# Fitting a nanobody to an acidic patch on a winged helix-turn-helix protein

A surface made mostly of loops and crowded with glutamates is an awkward thing to bind. Carboxylates give up their water reluctantly unless offered hydrogen bonds or positive charge, and such a surface has little nonpolar area to bury. This was the problem facing a nanobody (VHH) directed at a winged helix-turn-helix domain-containing protein from Lawsonella.

Target sequence, possibly one domain of the protein: MGELLARVRAALRRAGLEQPAETVVETEDGRVQFDVARQVVTCEGERVHLTPHELAMVMFLVRHRGRLVTKKELLRAVWGENYTKENNHLRVYIKQIREKLEVEPSQPQYFVTELGAGYRFVL

Starting nanobody: EVQLVESGGGLVQPGGSLRLSCAASGGSISTNGVGWFRQAPGKEREFVAAINVKFGFTAYADSVKGRFTISADNSKNTAYLQMNSLKPEDTAVYYCAKRRRGDGRDWGQGTLVTVSS

Computed backbone of the complex, before any changes:
Amino acid sequence: MGELLARVRAALRRAGLEQPAETVVETEDGRVQFDVARQVVTCEGERVHLTPHELAMVMFLVRHRGRLVTKKELLRAVWGENYTKENNHLRVYIKQIREKLEVEPSQPQYFVTELGAGYRFVL
Amino acid sequence: EVQLVESGGGLVQPGGSLRLSCAASGGSISTNGVGWFRQAPGKEREFVAAINVKFGFTAYADSVKGRFTISADNSKNTAYLQMNSLKPEDTAVYYCAKRRRGDGRDWGQGTLVTVSS
């Protein structure tokens, strides 16, 4: 039932019929919900614990859904302008996010690497 | 530690079908993700399919989408991989794998699938 409702909402958004109320973003399969206002992530009906950096990263990617977010943009968004050299830590954080939110972390379907450039959140 | 035993491998002609089974013991397949990987001679092990047994969410490698279907029977503590429209490129040792709580996986010993005329 929830999957059907998620598909209907996704279709309405693609058609431009649903007003953008910045409350909850849901993956197309209905598995994961991102409540931007409350800063809460729910997966398979249960709240997921994300560290402050993981949560900030997830919410930034979700806010830019469907678009390439470069490594620099992501680092700046989460650590500010003075943290542009945290590339190795970025990869570790993305790995942890995938472990918590992907069906199969080694084959991500939501948090996709754009090789040599950055990351993309896909519904 | 969960123990995984694969079965169902064999020799099959191109276009044929096989169903692999992965019976688990010492733990439930429903608590963490379970799936299949494969390794062809001289190549790295690659992901094939995974399922979250409790809710039925799945993931597939692009190379098998539409041809392979992963499923599970929680009452038998067993995962399955239905492989249809098999190609020579599908020839590999197929491994069942279950995610541990935390990092890492428990692996089966593998079952050989050969697709050849």

Residues are numbered sequentially along each chain, not by an antibody scheme. All structures and changes in binding described here came from computer prediction, not from experiment. Each variant was built on, and compared with, the best design up to that point, called the template.

## R99H

In CDR3, the nanobody's Arg99 formed a salt bridge with the target's Glu99, hydrogen-bonded to that residue's backbone and rested against target Pro105. With histidine in its place, predicted binding was weaker. The variant could not be placed reliably on the target, perhaps because the shorter, mostly neutral histidine could not maintain the salt bridge.

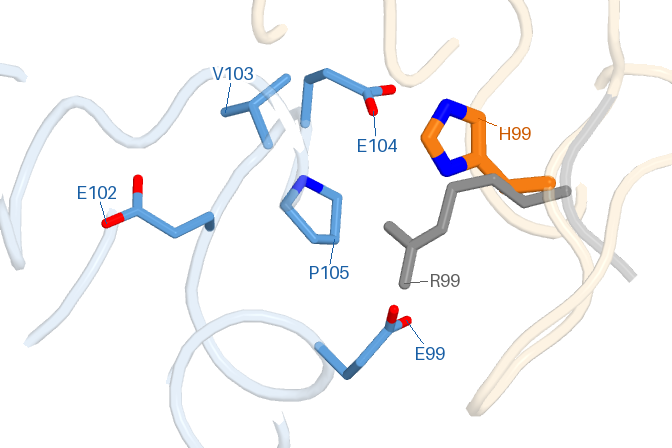
R99H laid onto the template's pose near target Glu99, Glu104 and Pro105, with the old side chain gray, the new one orange and target residues blue. The close-ups each come from a single predicted structure, whose polar contacts are dashed; the description keeps to bonds found in a majority of the models.

## F57W

Phe57 in CDR2 lay against the target's Asp29, Arg31 and Glu44. Enlarging it to tryptophan was expected to hurt. No dependable binding geometry emerged, and the double ring may have been too bulky for this spot.

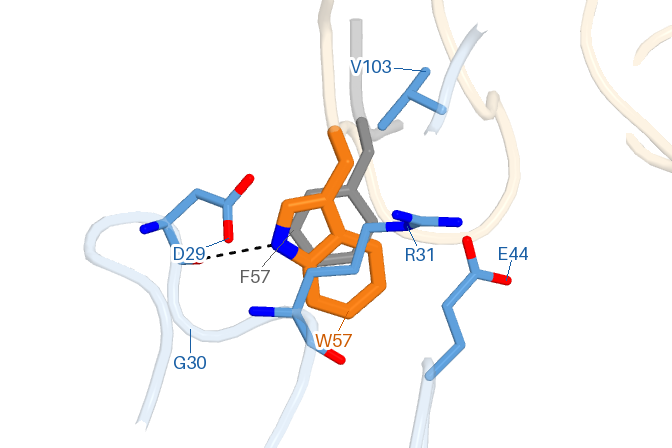
F57W beside target Asp29, Arg31, Glu44 and Val103.

## F55Y

Nearby in CDR2, Phe55 leaned on the target's Glu44. The tyrosine variant underperformed in silico, and its position on the target was uncertain. Tyrosine adds only a hydroxyl, so the extra length or polarity was possibly unwelcome.

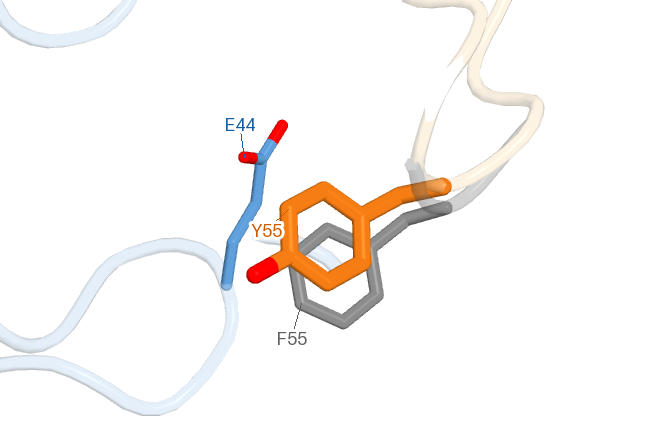
F55Y beside target Glu44.

## R99L

Leucine was next tried in place of the nanobody's Arg99, the partner of target Glu99 and Pro105. This variant was expected to be a weaker binder, and it yielded no trustworthy complex. A leucine side chain offers neither charge nor hydrogen bonds, which the starting interface seemed to need here.

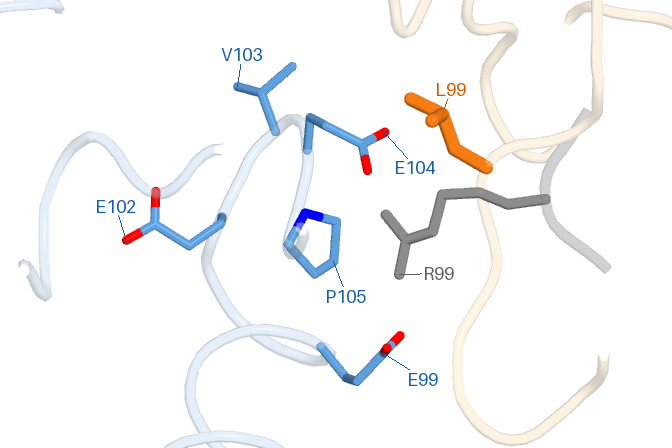
R99L laid onto the template's pose near target Glu99, Glu104 and Pro105.

## A59S and D103N

Ala59 in CDR2 touched the target's Val103, while Asp103 in CDR3 sat near the like-charged target Glu99. Changing them to serine and asparagine weakened predicted binding and left the docking unresolved. Removing a repulsion looks attractive, whereas a hydroxyl beside valine does not, but the two effects could not be separated. The starting design remained the template.

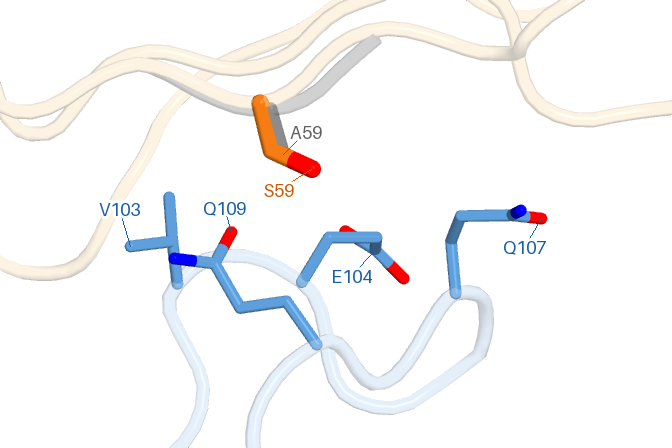
A59S near target Val103, Glu104, Gln107 and Gln109.

## N52S

Asn52 in CDR2 donated a hydrogen bond to the target's Glu44. Shortening it to serine was expected to help. Ser52 kept the bond, the nanobody's Lys54 gained a salt bridge with target Glu46, and its Asp103 was no longer close to target Glu99. The smaller donor may have let the nanobody settle more comfortably. This variant became the template.

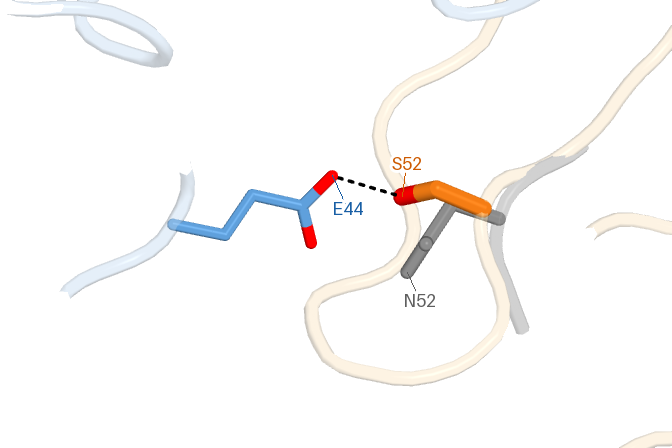
N52S beside target Glu44.

## A50R

Ala50 in CDR2 only grazed the target's Val103 and Glu104. Arginine here made predicted binding much weaker, and no convincing complex was found. Although positive charge would seem to suit an acidic target, there was probably no room for so long a side chain.

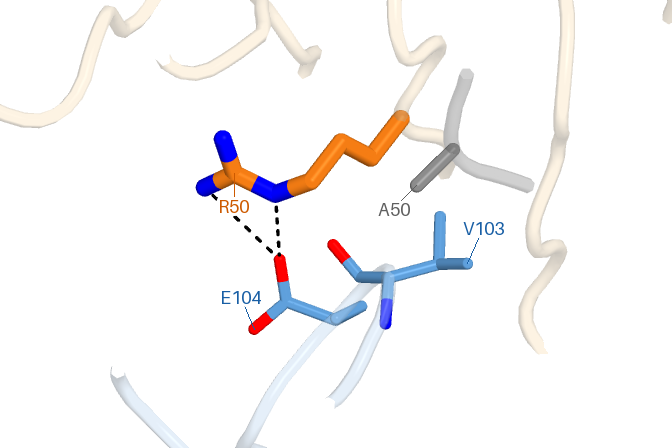
A50R near target Val103 and Glu104.

## G33T and F57I

Gly33 in CDR1 had no lasting contact with the target, and Phe57 in CDR2 covered target Asp29, Arg31 and Glu44. With threonine and isoleucine at these positions, the variant outperformed the template in silico.

Thr33, Ile57 and Ser52 of the nanobody all met the target's Val103, and Ile57 retained target Asp29 and Arg31. The nanobody's Phe55 reached target Arg31, and its Thr58 made a backbone hydrogen bond to target Gln109. Meanwhile, its Lys54 and Arg99 lost their salt bridges, and Ala59 left target Val103. Better burial of that valine plausibly outweighed the losses, though neither substitution could be credited alone. Both were carried forward.

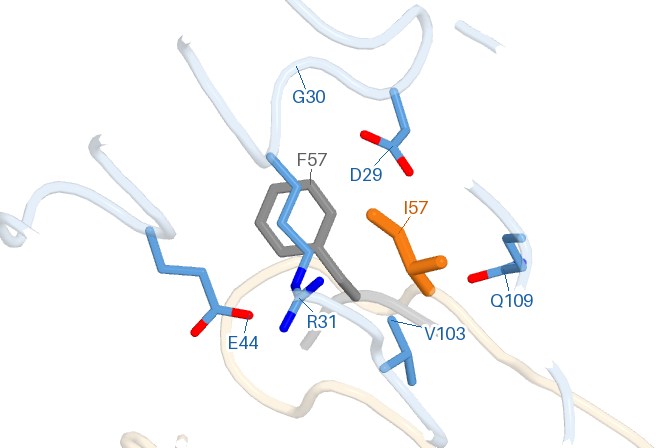
F57I among target Asp29, Arg31, Glu44 and Val103.

## R99S

The nanobody's Arg99 now hydrogen-bonded to the backbone of target Glu99, Glu102 and Val103, and still touched Pro105. Cutting it back to serine left predicted binding about the same, even though Ser99 made no persistent contact. The improved packing elsewhere may have made the arginine less necessary than in the starting design. The template kept Arg99.

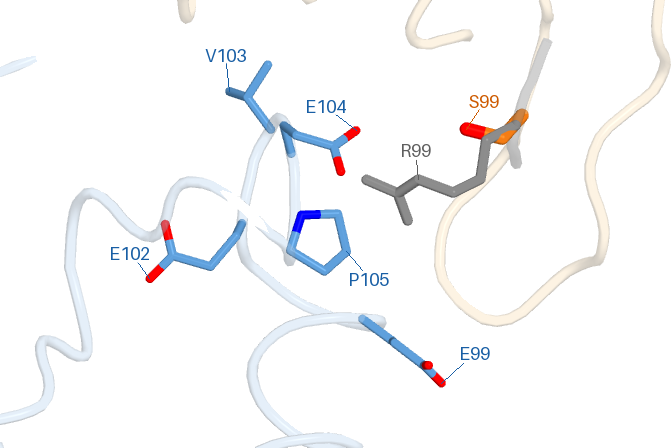
R99S near target Glu99, Glu102, Val103 and Pro105.

## A59V

In this template, Ala59 of CDR2 merely brushed the target's Glu104 and Gln107. The valine variant was expected to be a stronger binder. Val59 reached target Val103, Gln107 and Gln109, and its two extra methyl groups probably filled a gap. That apparently compensated for the loss of three nanobody contacts: Ile57 with target Val103, and the hydrogen bonds from Thr58 to target Gln109 and from Arg101 to the backbone of target Cys43. Val59 joined the template.

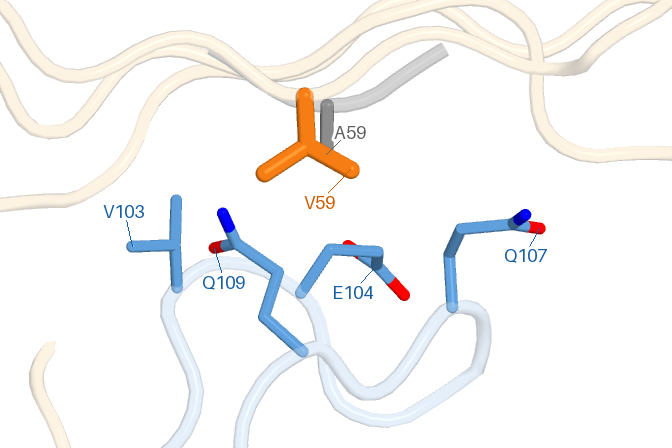
A59V near target Val103, Gln107 and Gln109.

## F55L

Phe55 in CDR2 by now lay across the target's Gly30, Arg31 and Glu44. Predicted binding was stronger with leucine. Leu55 kept target Arg31 and Glu44 and gave up Gly30, so added contacts did not explain the gain. Given the earlier tyrosine result, a compact nonpolar group may simply have fitted better than a ring. The substitution was retained.

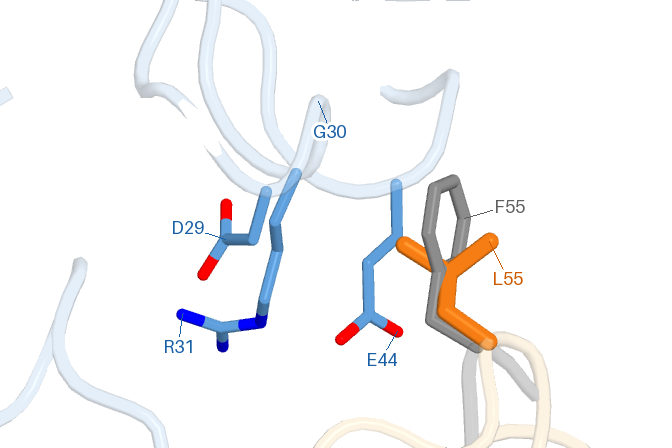
F55L beside target Gly30, Arg31 and Glu44.

## A50I and R105D

Ala50 in CDR2 was in marginal contact with target Val103 and Glu104, and Arg105 in CDR3 formed a salt bridge with that glutamate. Replacing them with isoleucine and aspartate was expected to hurt badly.

Ile50 reached the target's Val103, but the nanobody's Thr33 and Ser52 lost it, and Asp105 had no stable partner. The nanobody's Phe37 and Arg99 engaged target Glu104, the arginine forming a salt bridge there while losing its bond to the backbone of target Glu99. Crowding at position 50, charge reversal at 105, or both could have been responsible. Neither substitution was kept.

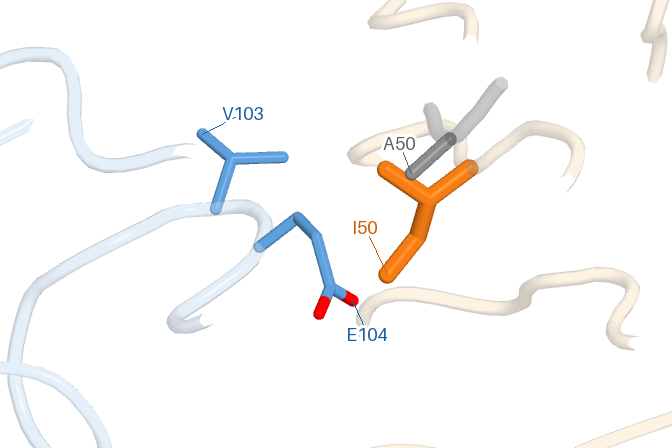
A50I near target Val103 and Glu104.

## T33W

Thr33 in CDR1, which sat against the target's Val103, was exchanged for tryptophan. The variant underperformed by a wide margin in silico and had no reliable placement. A space that accommodated threonine was probably too tight for an indole ring.

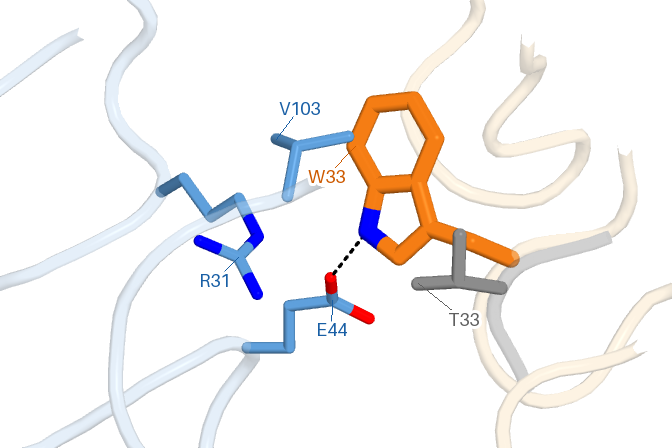
T33W near target Arg31, Glu44 and Val103.

## V34I

Val34 in CDR1 did not consistently touch the target. Isoleucine was expected to make little difference. It too stayed out of the interface, which probably explained the result, and the template was unchanged.

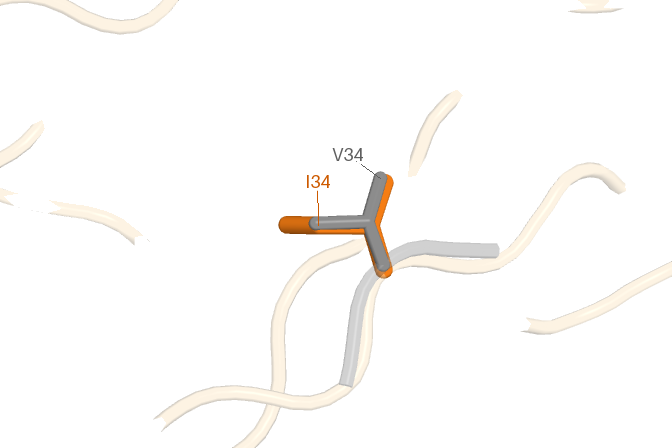
V34I, with no target residue close enough to be drawn.

## L55V

Leu55 in CDR2 contacted the target's Arg31 and Glu44. Trimming it to valine gave comparable predicted binding. Val55 touched only Glu44, suggesting that the contact with Arg31 mattered little. Leucine stayed in the template.

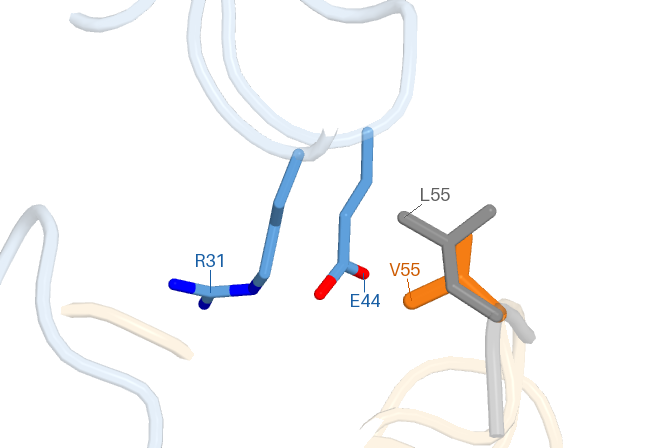
L55V beside target Arg31 and Glu44.

## R99Y

Tyrosine replaced the nanobody's Arg99, which still bonded to the backbone of target Glu99, Glu102 and Val103 and touched Pro105. In silico, the variant performed about as well as the template. Tyr99 lay against target Glu104 and hydrogen-bonded to it, while the nanobody's Thr33 and Ser52 lost target Val103 and its Arg101 lost target Cys43. Gains and losses may have cancelled, and as with serine, the arginine seemed dispensable at this stage. The tyrosine was not adopted.

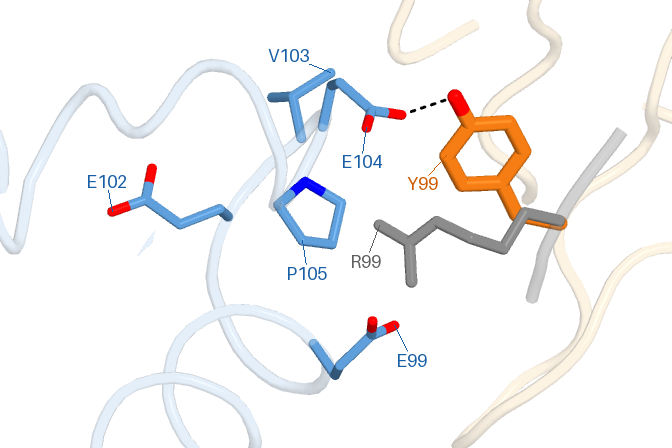
R99Y near target Glu99, Val103, Glu104 and Pro105.

## The resulting design

The best design carried G33T, N52S, F55L, F57I and A59V. Its interface was modelled with confidence, and it was expected to be a far stronger binder than the starting nanobody.

Final sequence: EVQLVESGGGLVQPGGSLRLSCAASGGSISTNTVGWFRQAPGKEREFVAAISVKLGITVYADSVKGRFTISADNSKNTAYLQMNSLKPEDTAVYYCAKRRRGDGRDWGQGTLVTVSS

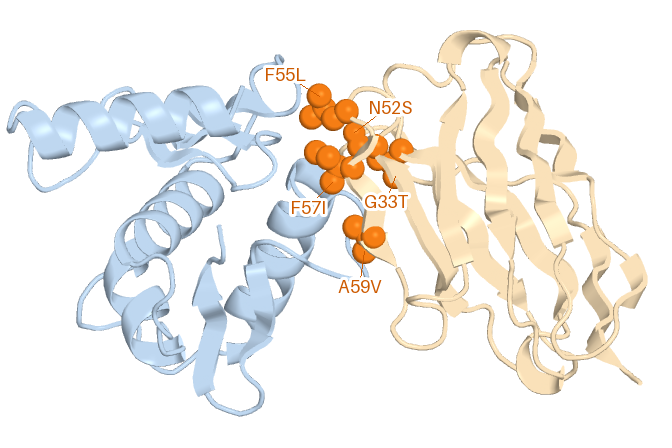
The whole final complex, with the target pale blue, the nanobody pale orange and the side chains that differ from the start as orange spheres.

## What the predictions favor at this site

Despite the site's acidity, the predictions favored close, modestly sized packing over added charge. The target's Val103 was surrounded by the nanobody's Thr33, Ser52 and Val59, with Ser52 also donating a hydrogen bond to target Glu44. Aliphatic side chains suited the patch formed by target Asp29, Arg31 and Glu44: leucine or valine at nanobody position 55, and isoleucine at 57, although that was tested only together with Thr33.

Polar contacts completed the modelled interface. The nanobody's Arg101 and Arg105 paired with target Glu46 and Glu104, while its Lys54, Arg99 and Gly102 bonded to the target's backbone. Framework Phe47 covered target Glu104 and Gln107. Replacing nanobody Arg99 was unfavorable at first, but serine and tyrosine were tolerated in later templates.

The predictions argued against tryptophan at nanobody positions 33 and 57, tyrosine at 55 and arginine at 50. Keeping position 50 small and position 105 positive looked prudent, though the effect of reversing that charge was never isolated.